# Side-chain changes in a nanobody against a RelE/ParE family toxin

The target is a type II toxin-antitoxin system RelE/ParE family toxin from Verrucomicrobiota: MDRRLVWTEKASGDIEATVRYIARRDPGAAARMGLGIYDRAQILLTQPEAGTILDEQRDGGWRKLIFRRWKIVYAIRGDAVIVGRVWPAAMGEADMQTPL

The starting binder is a nanobody (VHH): QVQLQESGGGLVQAGGSLRLSCAASRSLSDFASFNWYRQPPGMQRELVATIFRGGIAIYADSVKGRFTISRDRARNTVYLQMNSLKPEDTGVYYCNALYYIRSLGIYESYWGQGTQVTVSS

Co-folded model of the target and the binder:
Amino acid sequence: MDRRLVWTEKASGDIEATVRYIARRDPGAAARMGLGIYDRAQILLTQPEAGTILDEQRDGGWRKLIFRRWKIVYAIRGDAVIVGRVWPAAMGEADMQTPL
Amino acid sequence: QVQLQESGGGLVQAGGSLRLSCAASRSLSDFASFNWYRQPPGMQRELVATIFRGGIAIYADSVKGRFTISRDRARNTVYLQMNSLKPEDTGVYYCNALYYIRSLGIYESYWGQGTQVTVSS
């Protein structure tokens, strides 16, 4: 399947902001997290339903794919998998009501 | 159309250095990140370095301390300085970047053609 993995502005910003925050204390951990999130998201190109459905009200529902202490929050739209947020798992649900 | 063009690969002896370049056809400010991947012979492509739009750089453990990713905004070019090269650094190196598609409000991934790096023992 020729799926595309794309990232919203929020998702891209989530990764950089988190990497920057962690790197102040532990640059190695920040690097492993940032690179790991990119690597983990790649499975969605072949397994777009690998994540579980987020408890959301919207049609077509968002899904989450867990990586360590992080949620990769994404939706399937046609030939694209759209990563909408990258969120710490312990913070509760991401606000995906208005992804754009 | 976004284009990424790598250069600077070649044959080098172990312990040597190379600097790879990735020239972008768009302003670097329109990308969320630039990434260097490598594909060793017969192996899967692996991410080795990323620089984010905000300037922070991160590295895989296997190259940390030896590789440095940097950018020159004026030349729309991203570099990978590779020092203390080892035979296991041999592979095809790819520039990858997330470019903003304004009409869609998303970032999409673009790849260069790759440049061969061969480190002889």

Residues are numbered sequentially along each chain, without antibody-specific numbering. All structures and binding outcomes here come from computational prediction, not from measurement.

The site combines a strand of the target, running from R4 to W7, with a helical surface that includes I15, E16, V19, R20, L35 and Y38. The binder's CDR3 lies along the strand, while its CDR2 and nearby framework cover the helices.

## 1. I56V

Changing I56 to valine in CDR2 makes predicted binding much weaker. The isoleucine rests against the target's V19 and R20, and valine is shorter by one carbon. That reach may matter, although the variant yields no reliable complex in which to check.

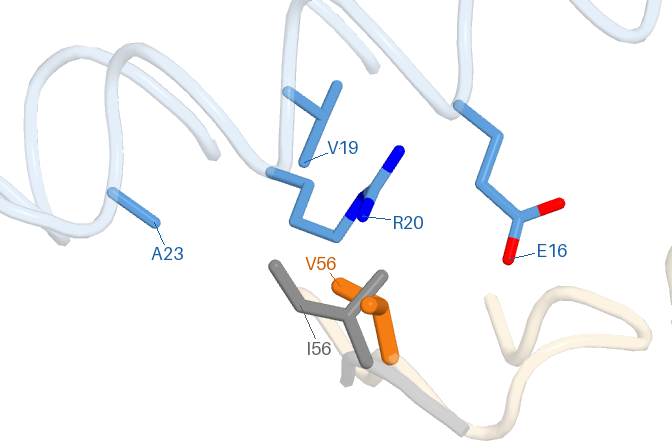
I56V near the target's E16, V19, R20 and A23, with the old side chain in gray, the new one in orange and target residues in blue. Each close-up shows one of several predicted models, with close polar atoms joined by dashes; the discussion ignores those that don't recur across predictions.

## 2. A32V

With A32V in CDR1, predicted binding is far weaker. The alanine only grazes the target's S12, and the valine variant cannot be placed with confidence. Two extra methyl groups may crowd the interface or disturb the loop itself.

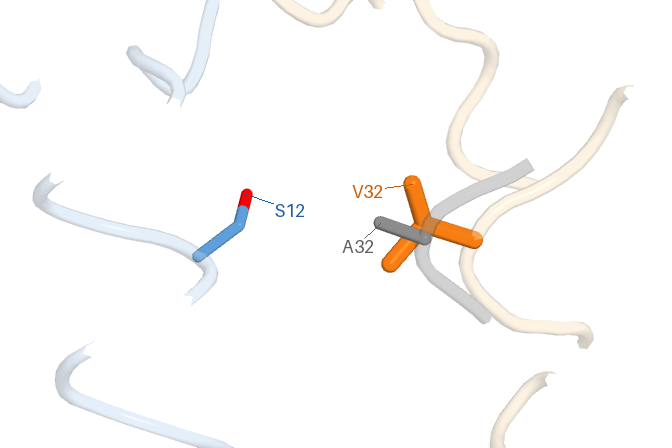
A32V beside the target's S12.

## 3. T50Y

The CDR2 change T50Y also weakens predicted binding greatly. The threonine makes only slight contact with the target's L35 and Y38, which might suggest room to fill. With tyrosine, however, no dependable binding arrangement emerges, so the space may not suit a rigid ring.

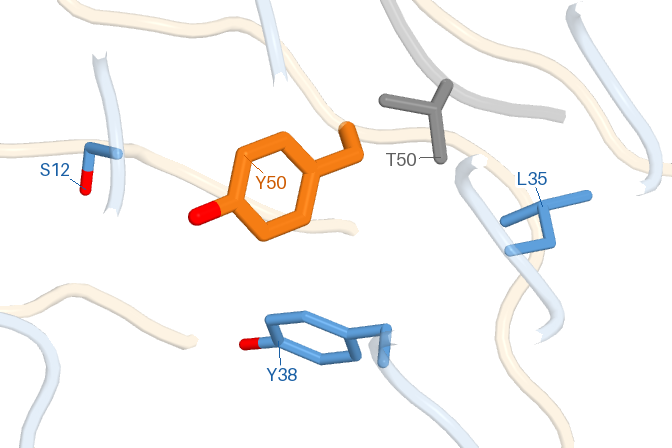
T50Y with the target's S12, L35 and Y38.

## 4. G54R

Predicted binding is weaker with G54R in CDR2. The glycine's backbone forms hydrogen bonds to the target's E16 and R20. Arginine keeps the bond to E16 and leans against that residue, but gains no salt bridge and loses the bond to R20. Glycine allows backbone angles that strain other residues, which may be what this loop needs.

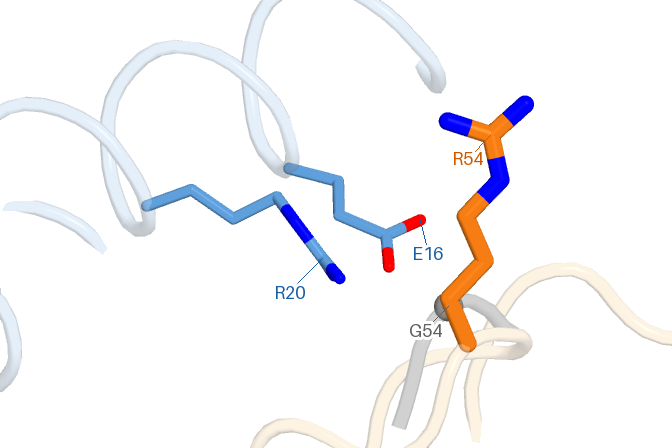
G54R next to the target's E16 and R20.

## 5. T50N

Asparagine in place of T50 gives much weaker predicted binding. Like threonine, it merely brushes the target's L35 and Y38, and the differences appear elsewhere. The binder's K64 comes close to the like-charged target R32, its L98 leaves Y38, and its G54 loses the bond to R20, while its Y107 gains contact with T8. Since a modest side chain fails here as well as a bulky one, threonine's branched shape may help position its neighbours.

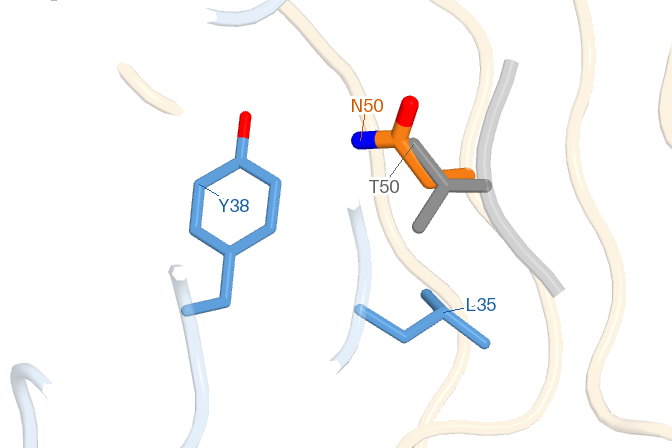
T50N beside the target's L35 and Y38.

## 6. L104E

The CDR3 change L104E makes predicted binding stronger. The leucine has no consistent partner on the target, whereas glutamate forms a salt bridge with R4, an arginine already paired with the binder's E108. The binder's I106 also gains contact with the target's W7, although G54 loses its bond to R20.

The likely benefit is that a little-used hydrophobic side chain becomes a charge matched to its surroundings. This variant is now the best design so far, and later changes are made on top of it.

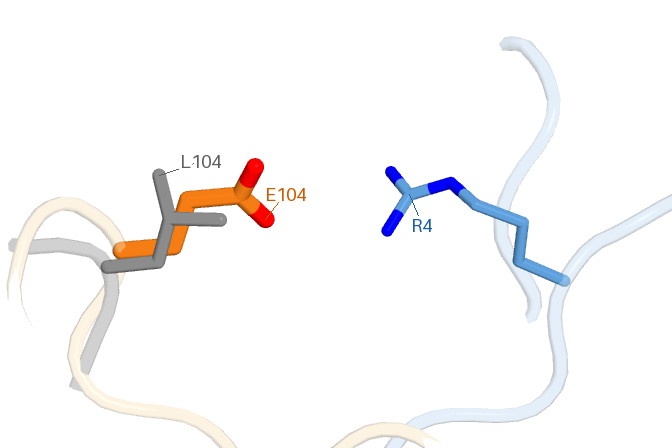
L104E with the target's R4.

## 7. I56V

On the design carrying E104, I56V leaves predicted binding far weaker. Valine still meets the target's R20 but no longer reaches V19, and in CDR3 the binder's I106 loses contact with W7. The missing carbon appears to loosen the fit against the helix.

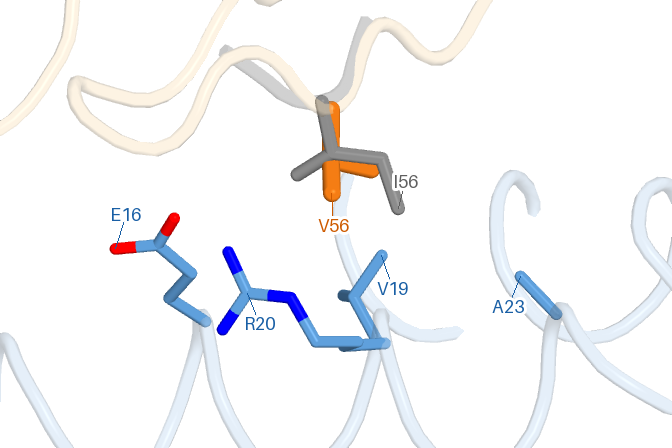
I56V among the target's E16, V19, R20 and A23.

## 8. F52Q

Replacing F52 in CDR2 with glutamine weakens predicted binding sharply. In the best design so far, the phenylalanine lies against the target's I15, E16, V19 and Y38, a largely hydrophobic patch. The glutamine variant has no credible modelled complex. A flexible, polar side chain is probably a poor substitute for the broad face of a ring.

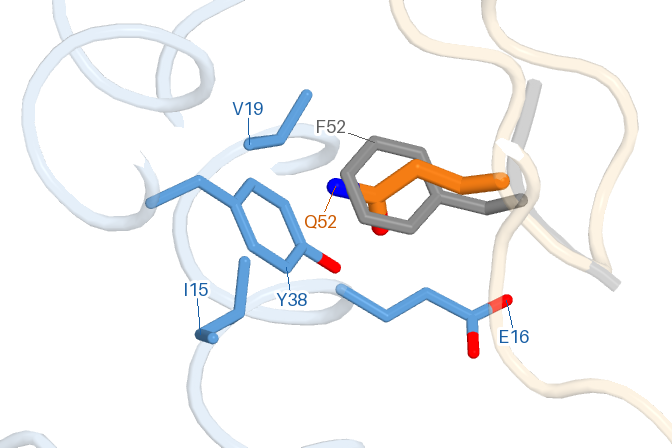
F52Q with the target's I15, E16, V19 and Y38.

## 9. G54Y

G54Y produces much weaker predicted binding. At this stage the glycine's backbone bonds to the target's E16, and with tyrosine the binder's placement becomes uncertain. As with arginine, adding a side chain may strain the loop or crowd it against the helix.

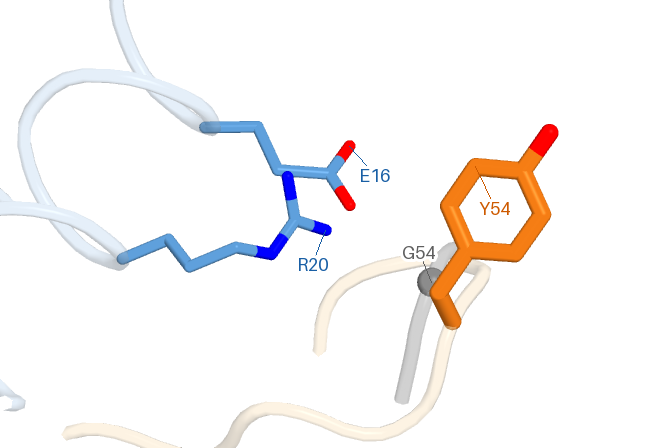
G54Y near the target's E16 and R20.

## 10. F52Y

Predicted binding becomes stronger with F52Y. Tyrosine keeps the ring's contacts with the target's I15, E16 and V19, but not with Y38. That target residue also loses a hydrogen bond from the binder's S33 and gains contact with the framework residue Y37.

The retained ring probably preserves the hydrophobic fit. No hydrogen bond is seen for the new hydroxyl, so the contacts do not clearly explain the gain. The best design so far now carries L104E and F52Y.

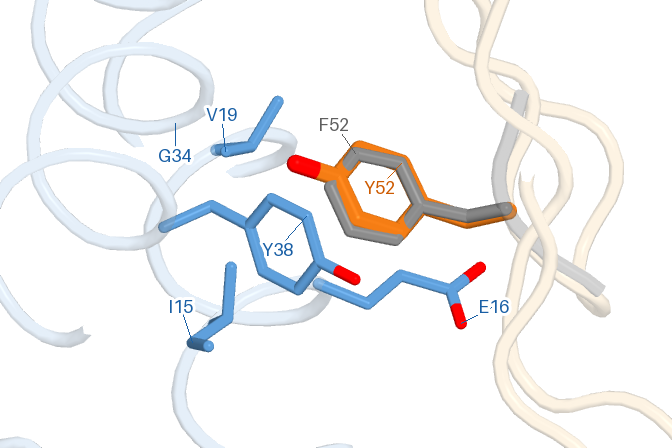
F52Y with the target's I15, E16, V19, G34 and Y38.

## 11. G54Y

Made alongside Y52, G54Y again leaves predicted binding far weaker. The glycine's backbone bonds to both E16 and R20 of the target in this background. Tyrosine keeps only the bond to E16 and rests against that residue, just as arginine does. The R20 bond is unlikely to be the whole story, since L104E improves the prediction while losing it. Glycine's small size and flexibility are the more plausible requirement.

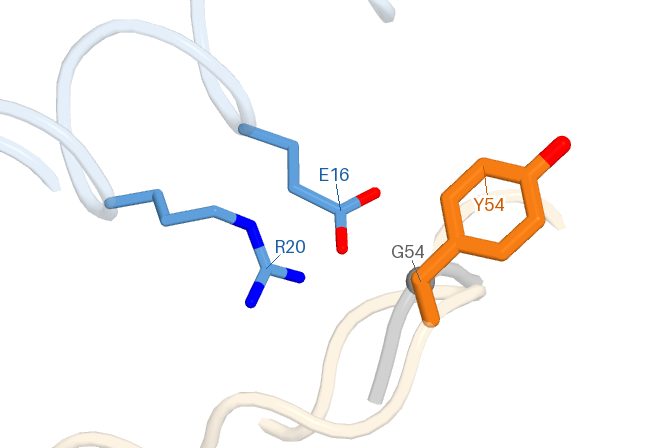
G54Y beside the target's E16 and R20.

## 12. I56V

With E104 and Y52 both present, I56V gives weaker predicted binding. Once more the shorter side chain keeps the target's R20 and gives up V19. The penalty is smaller than before, but its direction holds across backgrounds, which supports a real preference in the model for isoleucine.

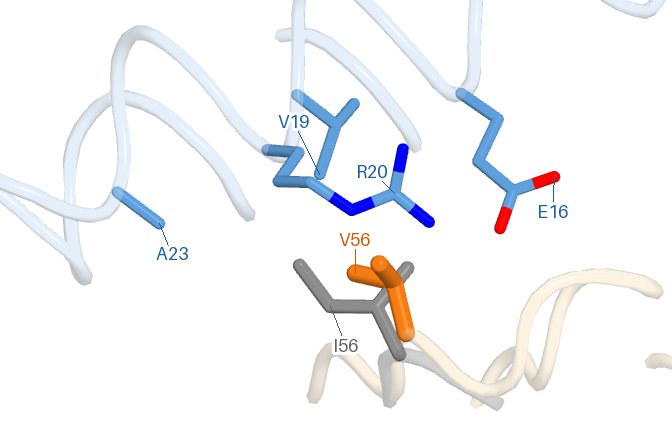
I56V with the target's E16, V19, R20 and A23.

## 13. I106V

Shortening I106 to valine in CDR3 makes predicted binding stronger. The isoleucine contacts the target's V6, W7 and T8, while valine keeps V6 and W7 alone. It may fit the strand more comfortably, though the contacts do not establish why. The same substitution thus has opposite effects at positions 56 and 106, so even a conservative change depends on its surroundings. I106V joins L104E and F52Y in the best design so far.

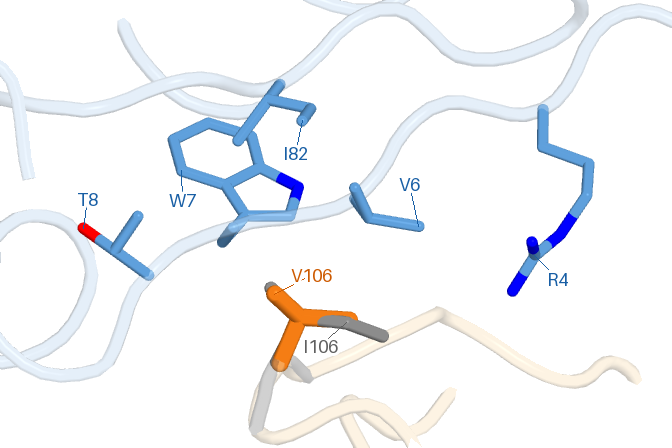
I106V with the target's R4, V6, W7, T8 and I82.

## 14. I101F

Predicted binding is much weaker after the CDR3 change I101F. The isoleucine only skims the target's R4, and phenylalanine finds no lasting contact. So small a loss hardly explains the outcome. The larger residue may instead alter the shape of the loop that presents E104 and E108.

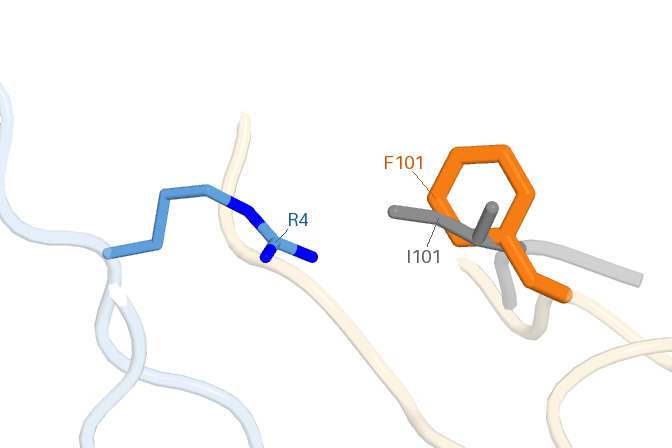
I101F near the target's R4.

## 15. Y52R

Y52R results in far weaker predicted binding. Arginine forms a salt bridge with the target's E16 but gives up the ring's fit against I15 and V19, and the binder shifts position. Its L47 leaves the target's Y38, its G54 loses the bond to E16, and its I56 leaves R20. Together with the glutamine result, this suggests that position 52 needs an aromatic face more than a polar or charged partner for E16.

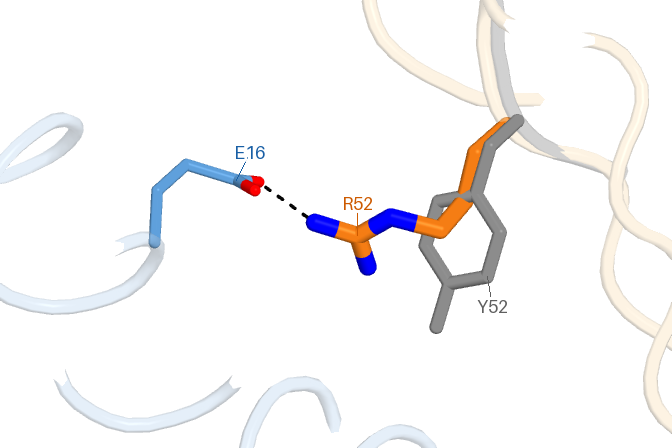
Y52R beside the target's E16, with the old binder superimposed on the new pose.

## 16. T50R

Arginine at binder position 50, T50R, makes predicted binding weaker. Where threonine just brushes the target's L35, arginine donates a hydrogen bond to the backbone of G34 and lies against Y38. The binder's G54 and I56 also regain contact with R20 and V19, respectively.

However, the binder's L47 loses contact with Y38, and its N96 loses a hydrogen bond to that residue. The new interactions may not repay this disruption. All three replacements are consistent with threonine best preserving the arrangement around Y38.

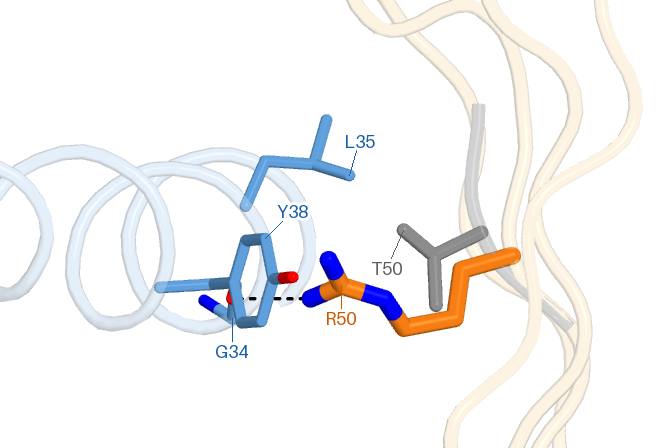
T50R with the target's G34, L35 and Y38.

## 17. Y107I

The CDR3 change Y107I weakens predicted binding by a large margin. The tyrosine makes a backbone-to-backbone hydrogen bond with the target's W7, while its side chain lies against E9 and S12. Isoleucine could in principle make the same backbone bond, yet the variant gives no trustworthy complex. The ring may help hold this stretch of backbone against the strand.

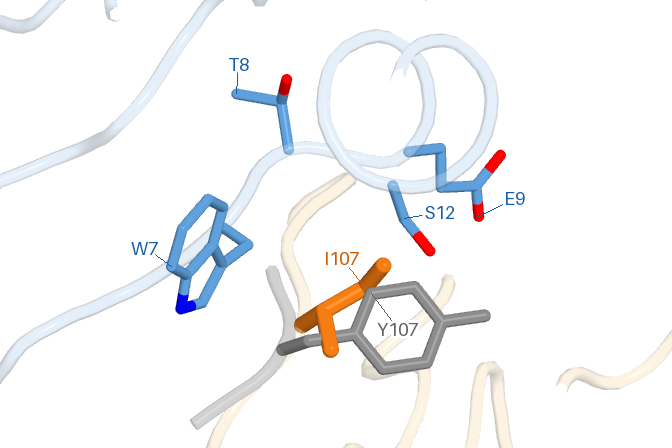
Y107I with the target's W7, T8, E9 and S12.

## The final design

The best design overall carries F52Y, L104E and I106V: QVQLQESGGGLVQAGGSLRLSCAASRSLSDFASFNWYRQPPGMQRELVATIYRGGIAIYADSVKGRFTISRDRARNTVYLQMNSLKPEDTGVYYCNALYYIRSEGVYESYWGQGTQVTVSS

Its predicted binding is much stronger than that of the starting nanobody, and its interface is modelled with confidence.

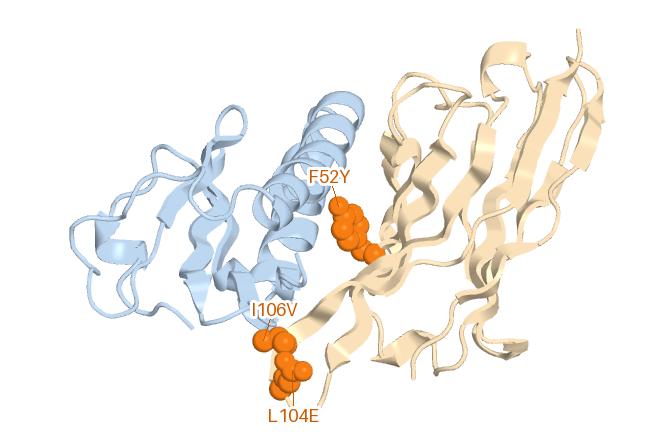
The whole final complex, with the target in pale blue, the binder in pale orange and side chains that differ from the start as orange spheres.

## What this target wants from a binder

Along the target's strand, the predictions favor acidic residues at binder positions 104 and 108, both paired with R4. They favor a compact valine at 106 against V6 and W7, and tyrosine at 107, where a backbone bond to W7 accompanies contact with E9 and S12.

On the helix bearing I15, E16, V19 and R20, they favor an aromatic ring at binder position 52, with tyrosine ahead of phenylalanine. Glycine suits position 54, whose backbone bonds to E16. Isoleucine is preferred to valine at 56, even though its contact with V19 is absent from the final model and only that with R20 remains.

The target's Y38 is surrounded by the binder's N35, Y37, L47, N96 and L98. The binder's L47 and I58 cover L35, its Y37 bonds to D39, and its D61 pairs with R32. None of these binder positions is varied here, so their importance is inferred from contacts alone.

The predictions argue against adding a side chain at 54, removing the ring at 52 or 107, or replacing the lightly contacting A32, T50 and I101 with larger residues. A new salt bridge is favored where it comes from an otherwise idle position, as at 104, and disfavored where it displaces a well-fitted ring, as at 52.